# Nanobody edits against a STAS/SEC14 domain-containing protein

The target was a STAS/SEC14 domain-containing protein from Hyphomicrobiales.

Target sequence: MFEIVSTFGDNILAFRHRGPVTDSEFVAIADMVADLPRRGDVLLLLDWVGIKDWAFSAPGGDALLAWRRAAKTIRRIAIVHDPRLNRPAAWLGAVMRQEGVIVRSWRPQHAALAATWLQTDVS

Starting nanobody, numbered sequentially rather than by an antibody scheme: EVQLVESGGGLVQPGGSLTLSCAASGFTFSSRLDAWYRQAPGKKRELVAYIGSDGRTNYMKSVKGRFTISRDNAKNSVYLQMNSLRAEDTAVYYCAALIPARKRSYWGQGTLVTVSS

Computed backbone of the complex, before any changes:
Amino acid sequence: MFEIVSTFGDNILAFRHRGPVTDSEFVAIADMVADLPRRGDVLLLLDWVGIKDWAFSAPGGDALLAWRRAAKTIRRIAIVHDPRLNRPAAWLGAVMRQEGVIVRSWRPQHAALAATWLQTDVS
Amino acid sequence: EVQLVESGGGLVQPGGSLTLSCAASGFTFSSRLDAWYRQAPGKKRELVAYIGSDGRTNYMKSVKGRFTISRDNAKNSVYLQMNSLRAEDTAVYYCAALIPARKRSYWGQGTLVTVSS
């Protein structure tokens, strides 16, 4: 499951996952972000630290289309995750960079640096 | 204050149907995602279905084709039509509203659905 959290600051849209993640939840975040009225302004933080399981087997076309649509609203993405999630992070990074979104992965101990980086327009 | 109140849970036979309702109060319609989650005994809470602000819907694999999420913006209410119910659908069902502008997720208290002979 996931929730929106405010712990990373007012200018950051942050989603925190707990326990198992499904493809539907991964797509749900993209659909929510794509619906936002601000184009190209969203600073997105994905907190994957609490993910227990993700049967990531290259998400289907639904996930690709959803995240490409969401890319129109996103300026930067920080993905906070441990190495177990390198594959889904790399997949999302590749998709979003192709759409011109700036993406960086961060280890869990560096979540505060990730939030700072999101708010720094030129780095 | 934002409140979500579920209703419509109960006991139903396998193959039966049930409609869950979620009445929201305390906020105006805005960019949001409305969702139904469920938690079966001894299981973790899982996303069942969601509907976005633009009306786009999605479903977990095991309920696709049997369940339908809808929203009535005038009544500020979200619905889950559950058809062809199975024993495995037995759970407490929770509605949720995820509101990016408030940086908050809101949850109802849940409604129990029991599918048994």

All structures and binding outcomes described here were computed, and none was measured in the lab.

## Lys103Trp

The binder's Lys103, in CDR3, lay against target Asp10 and hydrogen-bonded to its backbone. Lys103Trp was predicted to bind more weakly than the starting design. Tryptophan kept both contacts and also reached target Asn11, Ile12 and Leu13, but binder Asp54 lost its salt bridge to target Arg69, and binder Leu98 left target Ile4. Accommodating the large ring may have shifted the rest of the interface.

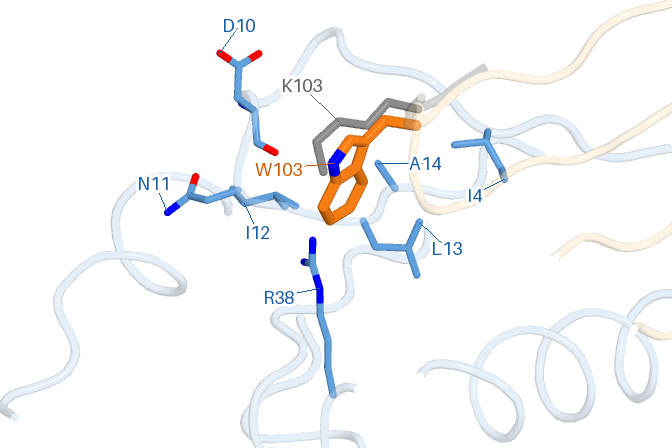
Lys103Trp, with the old side chain gray, the new one orange and target residues, including Asp10 to Leu13, blue. Here and below, any dashes link polar atoms that lie close in one sampled model; the text counts only contacts that most of the models share.

## Arg104Pro

Binder Arg104 only grazed target Ile4. Arg104Pro likely made a far looser binder, according to the prediction, and the variant could not be placed reliably. Proline may have distorted the CDR3 backbone between two residues that hydrogen-bonded to the target.

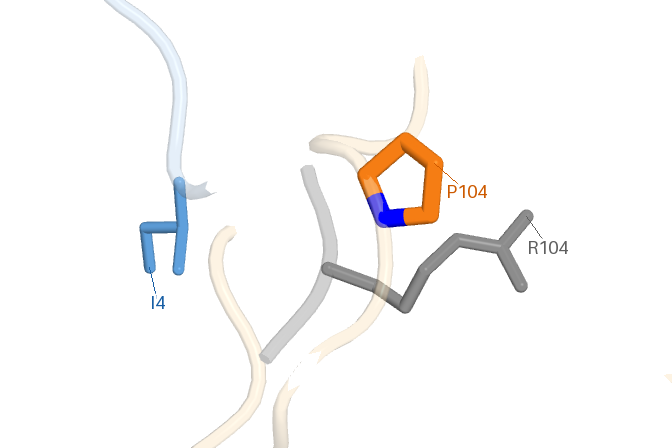
Arg104Pro laid onto the earlier design's pose, beside target Ile4.

## Ser105Phe

Binder Ser105, also in CDR3, touched target Glu3 and hydrogen-bonded to the backbone of Ile4 in the same strand. With Ser105Phe, the modelled binder held the target far less firmly. No dependable pose emerged, perhaps because a bulky ring could not fit so close to the strand.

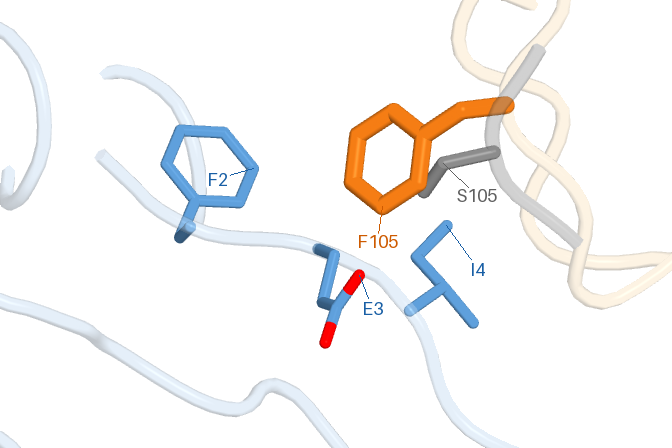
Ser105Phe with target Phe2, Glu3 and Ile4.

## Pro100Ile

Pro100 in the binder's CDR3 sat among target Ile4, Leu13, Met32 and Leu36. The Pro100Ile variant's computed binding was on par with the starting design's, and proline stayed. Isoleucine touched all of these but Ile4, suggesting that this hydrophobic patch could accept either nonpolar side chain.

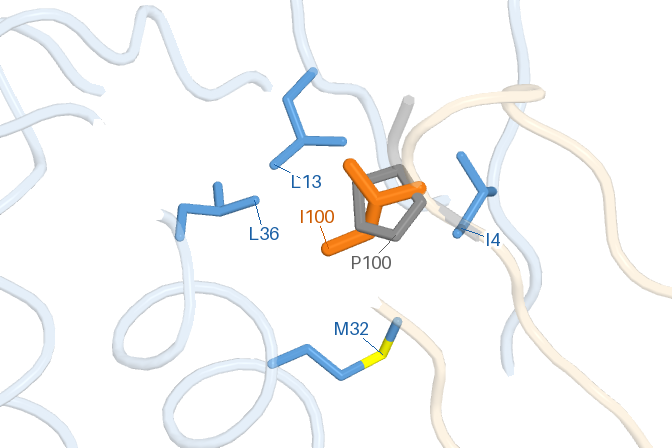
Pro100Ile with target Ile4, Leu13, Met32 and Leu36.

## Arg104Asn

This edit replaced the binder arginine that brushed target Ile4. I'd call Arg104Asn neutral for predicted binding, and it was not kept. Asparagine made the same marginal contact. The charge thus seemed dispensable, which supported a backbone explanation for the proline result.

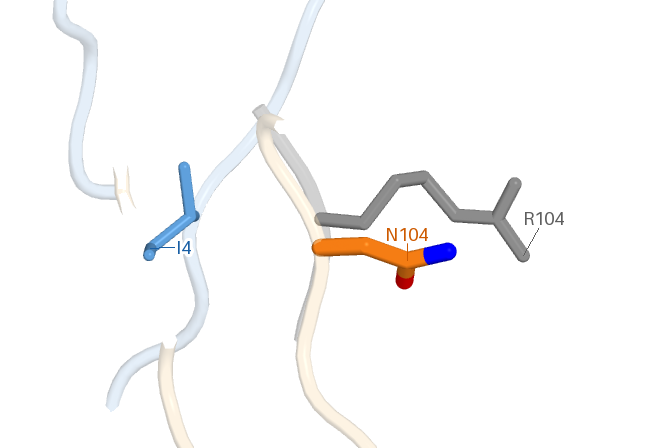
Arg104Asn beside target Ile4.

## Ala101Gly

Ala101 in CDR3 had no lasting contact with the target. Introduced into the binder, Ala101Gly compromised the predicted affinity. Glycine had no lasting contact either, so contacts did not explain the loss, though added loop flexibility might.

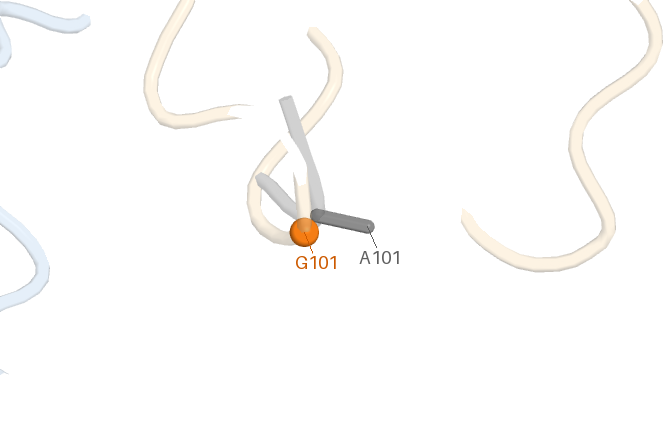
Ala101Gly, with no target residue close enough to draw.

## Tyr50Ile and Tyr59Ser

In the binder's CDR2, Tyr50 rested on target Ala28 and Asp31, both in a helix, and hydrogen-bonded to the latter. Binder Tyr59 skimmed target Ser24. Tyr50Ile with Tyr59Ser was predicted to bind far more weakly than the starting design, with no trustworthy pose. Losing the ring and hydrogen bond at position 50 was a plausible cause, but the edits were not separated.

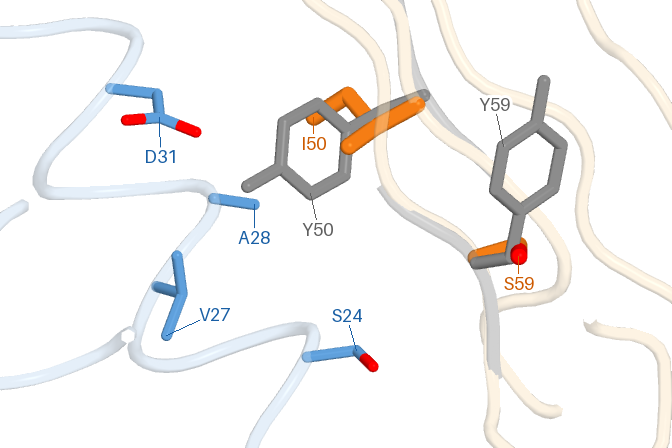
Tyr50Ile and Tyr59Ser laid onto the earlier design's pose, with target Ser24, Val27, Ala28 and Asp31.

## Lys103Pro

This edit removed the binder lysine that bonded to the backbone of target Asp10. By the prediction, Lys103Pro likely made a looser binder. Proline lay against target Ile4 instead. It cannot donate a hydrogen bond, and the new packing probably did not compensate.

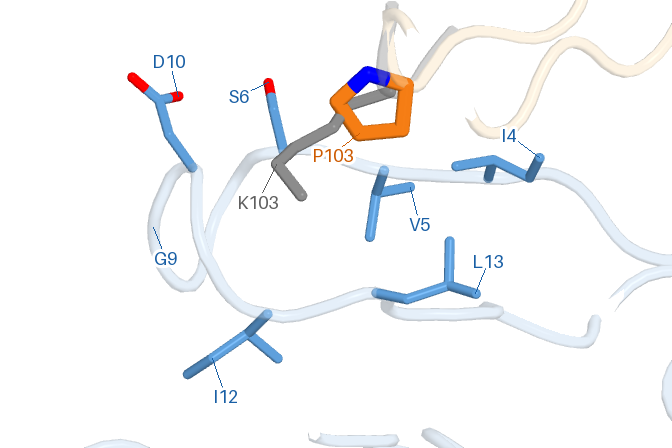
Lys103Pro with target residues including Ile4, Asp10 and Ile12.

## Tyr50His and Tyr59Lys

These edits again replaced binder Tyr50, on target Ala28 and Asp31, and binder Tyr59, near target Ser24. With Tyr50His and Tyr59Lys, the modelled binder held the target about as firmly, and neither was kept. Histidine preserved tyrosine's packing and hydrogen bond and added target Val27, while lysine stayed peripheral. Binder Ser105 lost its strand contacts, so gains and losses may have balanced.

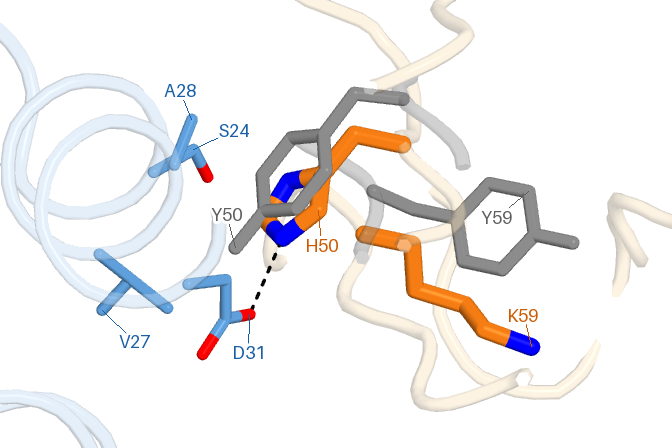
Tyr50His and Tyr59Lys with target Ser24, Val27, Ala28 and Asp31.

## Asn58Asp

Binder Asn58, in CDR2, lightly touched target Ser24 and Val27. I'd call Asn58Asp a heavy loser for predicted binding. There was no reliable pose to interpret, but the new negative charge may have been repelled by Glu25 and Asp31 on that target helix.

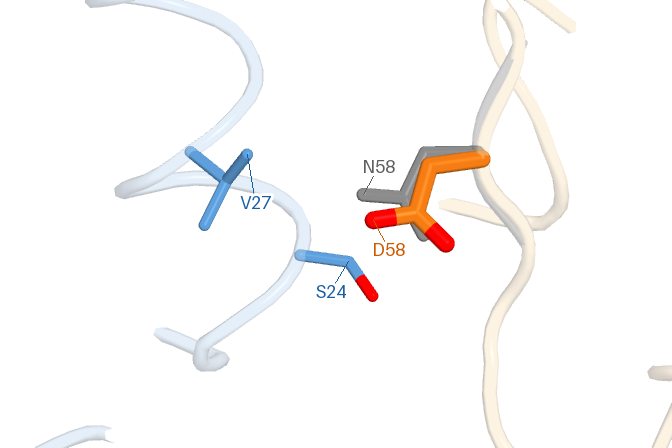
Asn58Asp laid onto the earlier design's pose, with target Ser24 and Val27.

## Ser31Tyr

Ser31 in CDR1 hydrogen-bonded to the backbone of target Asp35. Introduced into the binder, Ser31Tyr improved the predicted affinity, and this variant replaced the starting design as the best design so far. Tyrosine gave up the bond and settled against target Pro37, while the binder's framework Trp107 met target Met1. Aromatic rings often pack well on proline, which may explain the gain.

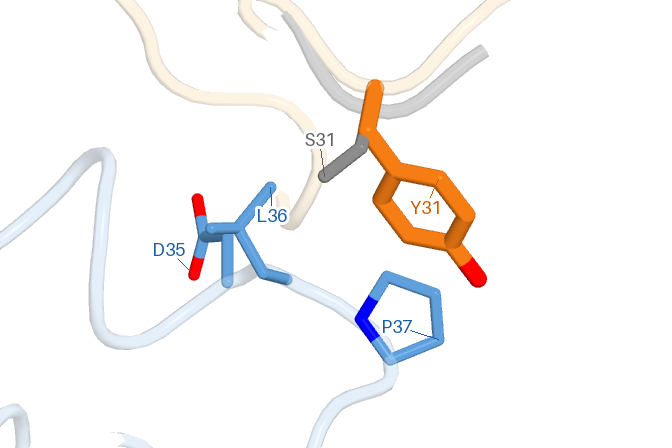
Ser31Tyr with target Asp35, Leu36 and Pro37.

## Lys103Thr

In the Tyr31 design, binder Lys103 touched target Ser6 and Asp10 and hydrogen-bonded to the target backbone at Asp10 and Ile12. The Lys103Thr variant's computed binding was far weaker than that of the best design so far. Threonine only skirted this target loop, probably being too short to make those bonds.

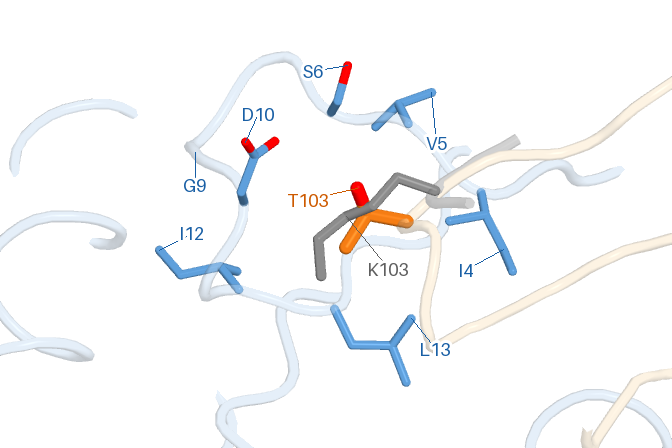
Lys103Thr with target residues including Ser6, Asp10 and Ile12.

## Ser105Asp

Binder Ser105 still hydrogen-bonded to the backbone of target Ile4. Against the best design so far, Ser105Asp was predicted to bind far more weakly. No convincing pose was found, so repulsion from target Glu3 remained only a possibility.

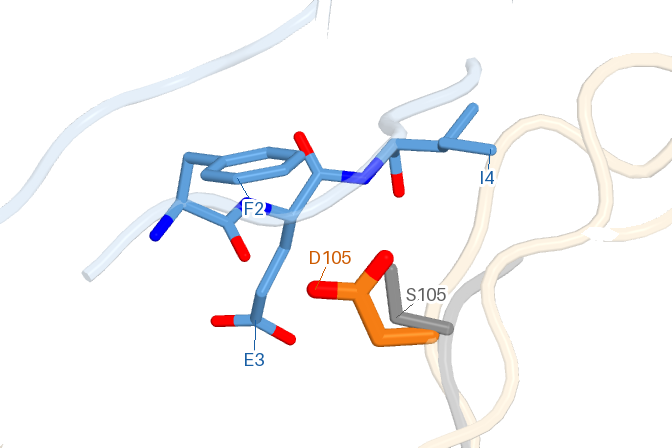
Ser105Asp laid onto the earlier design's pose, with target Phe2, Glu3 and Ile4.

## Lys103His

Binder Lys103 engaged the target loop at Ser6, Asp10 and Ile12. Lys103His was expected to make the binder neither tighter nor looser, and lysine stayed. Histidine reproduced the packing and both backbone bonds. The position appeared to need a hydrogen-bond donor with more reach than threonine and less bulk than tryptophan.

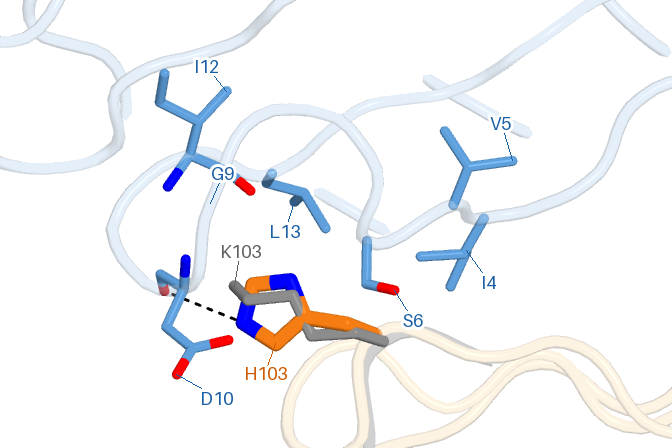
Lys103His with target residues including Ser6, Asp10 and Ile12.

## Tyr31Met

Binder Tyr31 leaned on target Pro37. With Tyr31Met, the modelled binder held the target less firmly, so tyrosine stayed. Methionine touched target Asp35 instead. Like serine, it missed the proline, supporting the idea that the ring contact mattered.

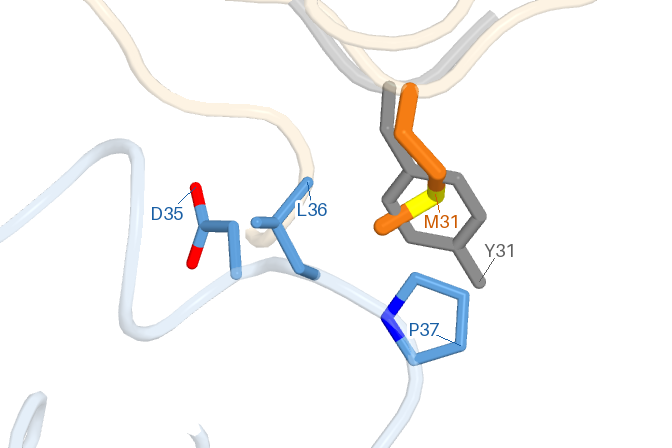
Tyr31Met with target Asp35, Leu36 and Pro37.

## Leu98Phe and Ser105Asp

In the binder's CDR3, Leu98 contacted target Phe2, Ile4 and Met32, and binder Ser105 bonded to the backbone of target Ile4. The variant combining Leu98Phe and Ser105Asp had stronger computed binding than the best design so far, and both edits were carried forward with Tyr31.

Phenylalanine met the same residues as leucine, perhaps filling the hydrophobic patch more fully. Aspartate kept the backbone bond and lay against target Glu3 despite their like charges. Since Ser105Asp alone had fared very badly, Phe98 apparently offset or changed its effect. Leu98Phe was not tried alone, so whether aspartate helped or hindered in this pair remained unknown.

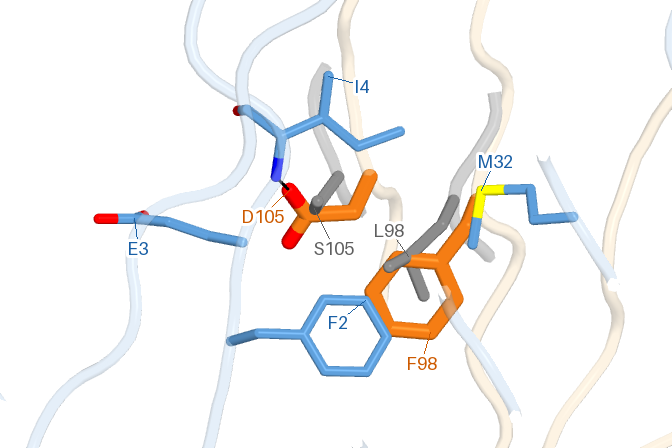
Leu98Phe and Ser105Asp with target Phe2, Glu3, Ile4 and Met32.

## Gly52Val

Binder Gly52, in CDR2, scarcely reached target Asp35. I'd call Gly52Val a big winner for predicted binding over the best design so far, and it was kept. Valine fitted against target Asp31 and Asp35. Binder Ser53 gained a hydrogen bond to target Asp35, and binder Arg56 gained one to the backbone of target Asp31. Valine probably filled a gap beside the helix and steadied CDR2.

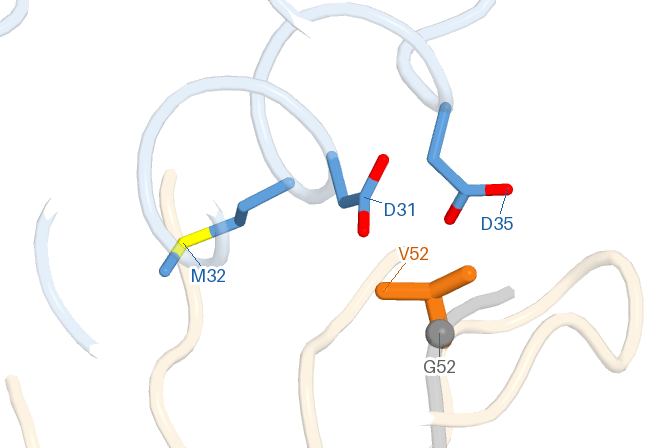
Gly52Val with target Asp31, Met32 and Asp35.

## The final design

The best design overall carried Ser31Tyr, Gly52Val, Leu98Phe and Ser105Asp. It was predicted to bind far better than the starting design, with a confidently modelled interface.

Final sequence: EVQLVESGGGLVQPGGSLTLSCAASGFTFSYRLDAWYRQAPGKKRELVAYIVSDGRTNYMKSVKGRFTISRDNAKNSVYLQMNSLRAEDTAVYYCAAFIPARKRDYWGQGTLVTVSS

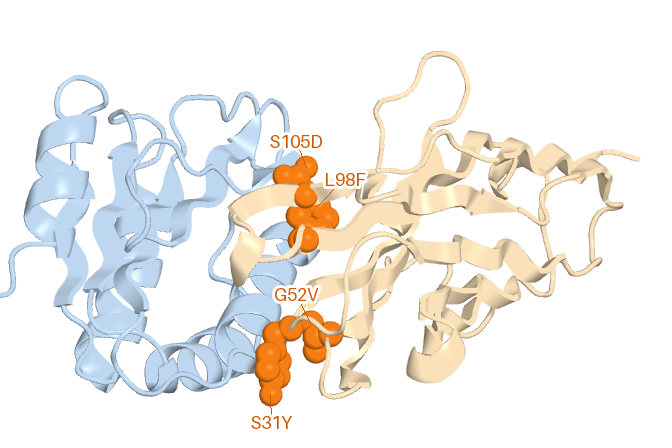
The whole final complex, with the target pale blue, the binder pale orange and the changed side chains as orange spheres.

## What this target wants from a binder

The predictions favored nonpolar cover for the target's Phe2, Ile4, Leu13, Met32 and Leu36, supplied by binder Phe98 and by proline or isoleucine at 100. Along the target helix bearing Asp31 and Asp35, they favored valine at binder position 52, with hydrogen bonds from Ser53, Arg56 and a polar ring at 50. Tyrosine served at 50, and histidine was tolerated alongside Tyr59Lys. Tyrosine at binder position 31 suited target Pro37, and lysine or histidine at 103 suited the target backbone at Asp10 and Ile12.

In the binder, the predictions disfavored tryptophan, proline or threonine at 103, proline at 104, glycine at 101, methionine at 31, aspartate at 58, and Tyr50Ile paired with Tyr59Ser. At 105, beside the target strand, they favored a small hydrogen-bonding side chain over phenylalanine, accepting aspartate only in the company of Phe98.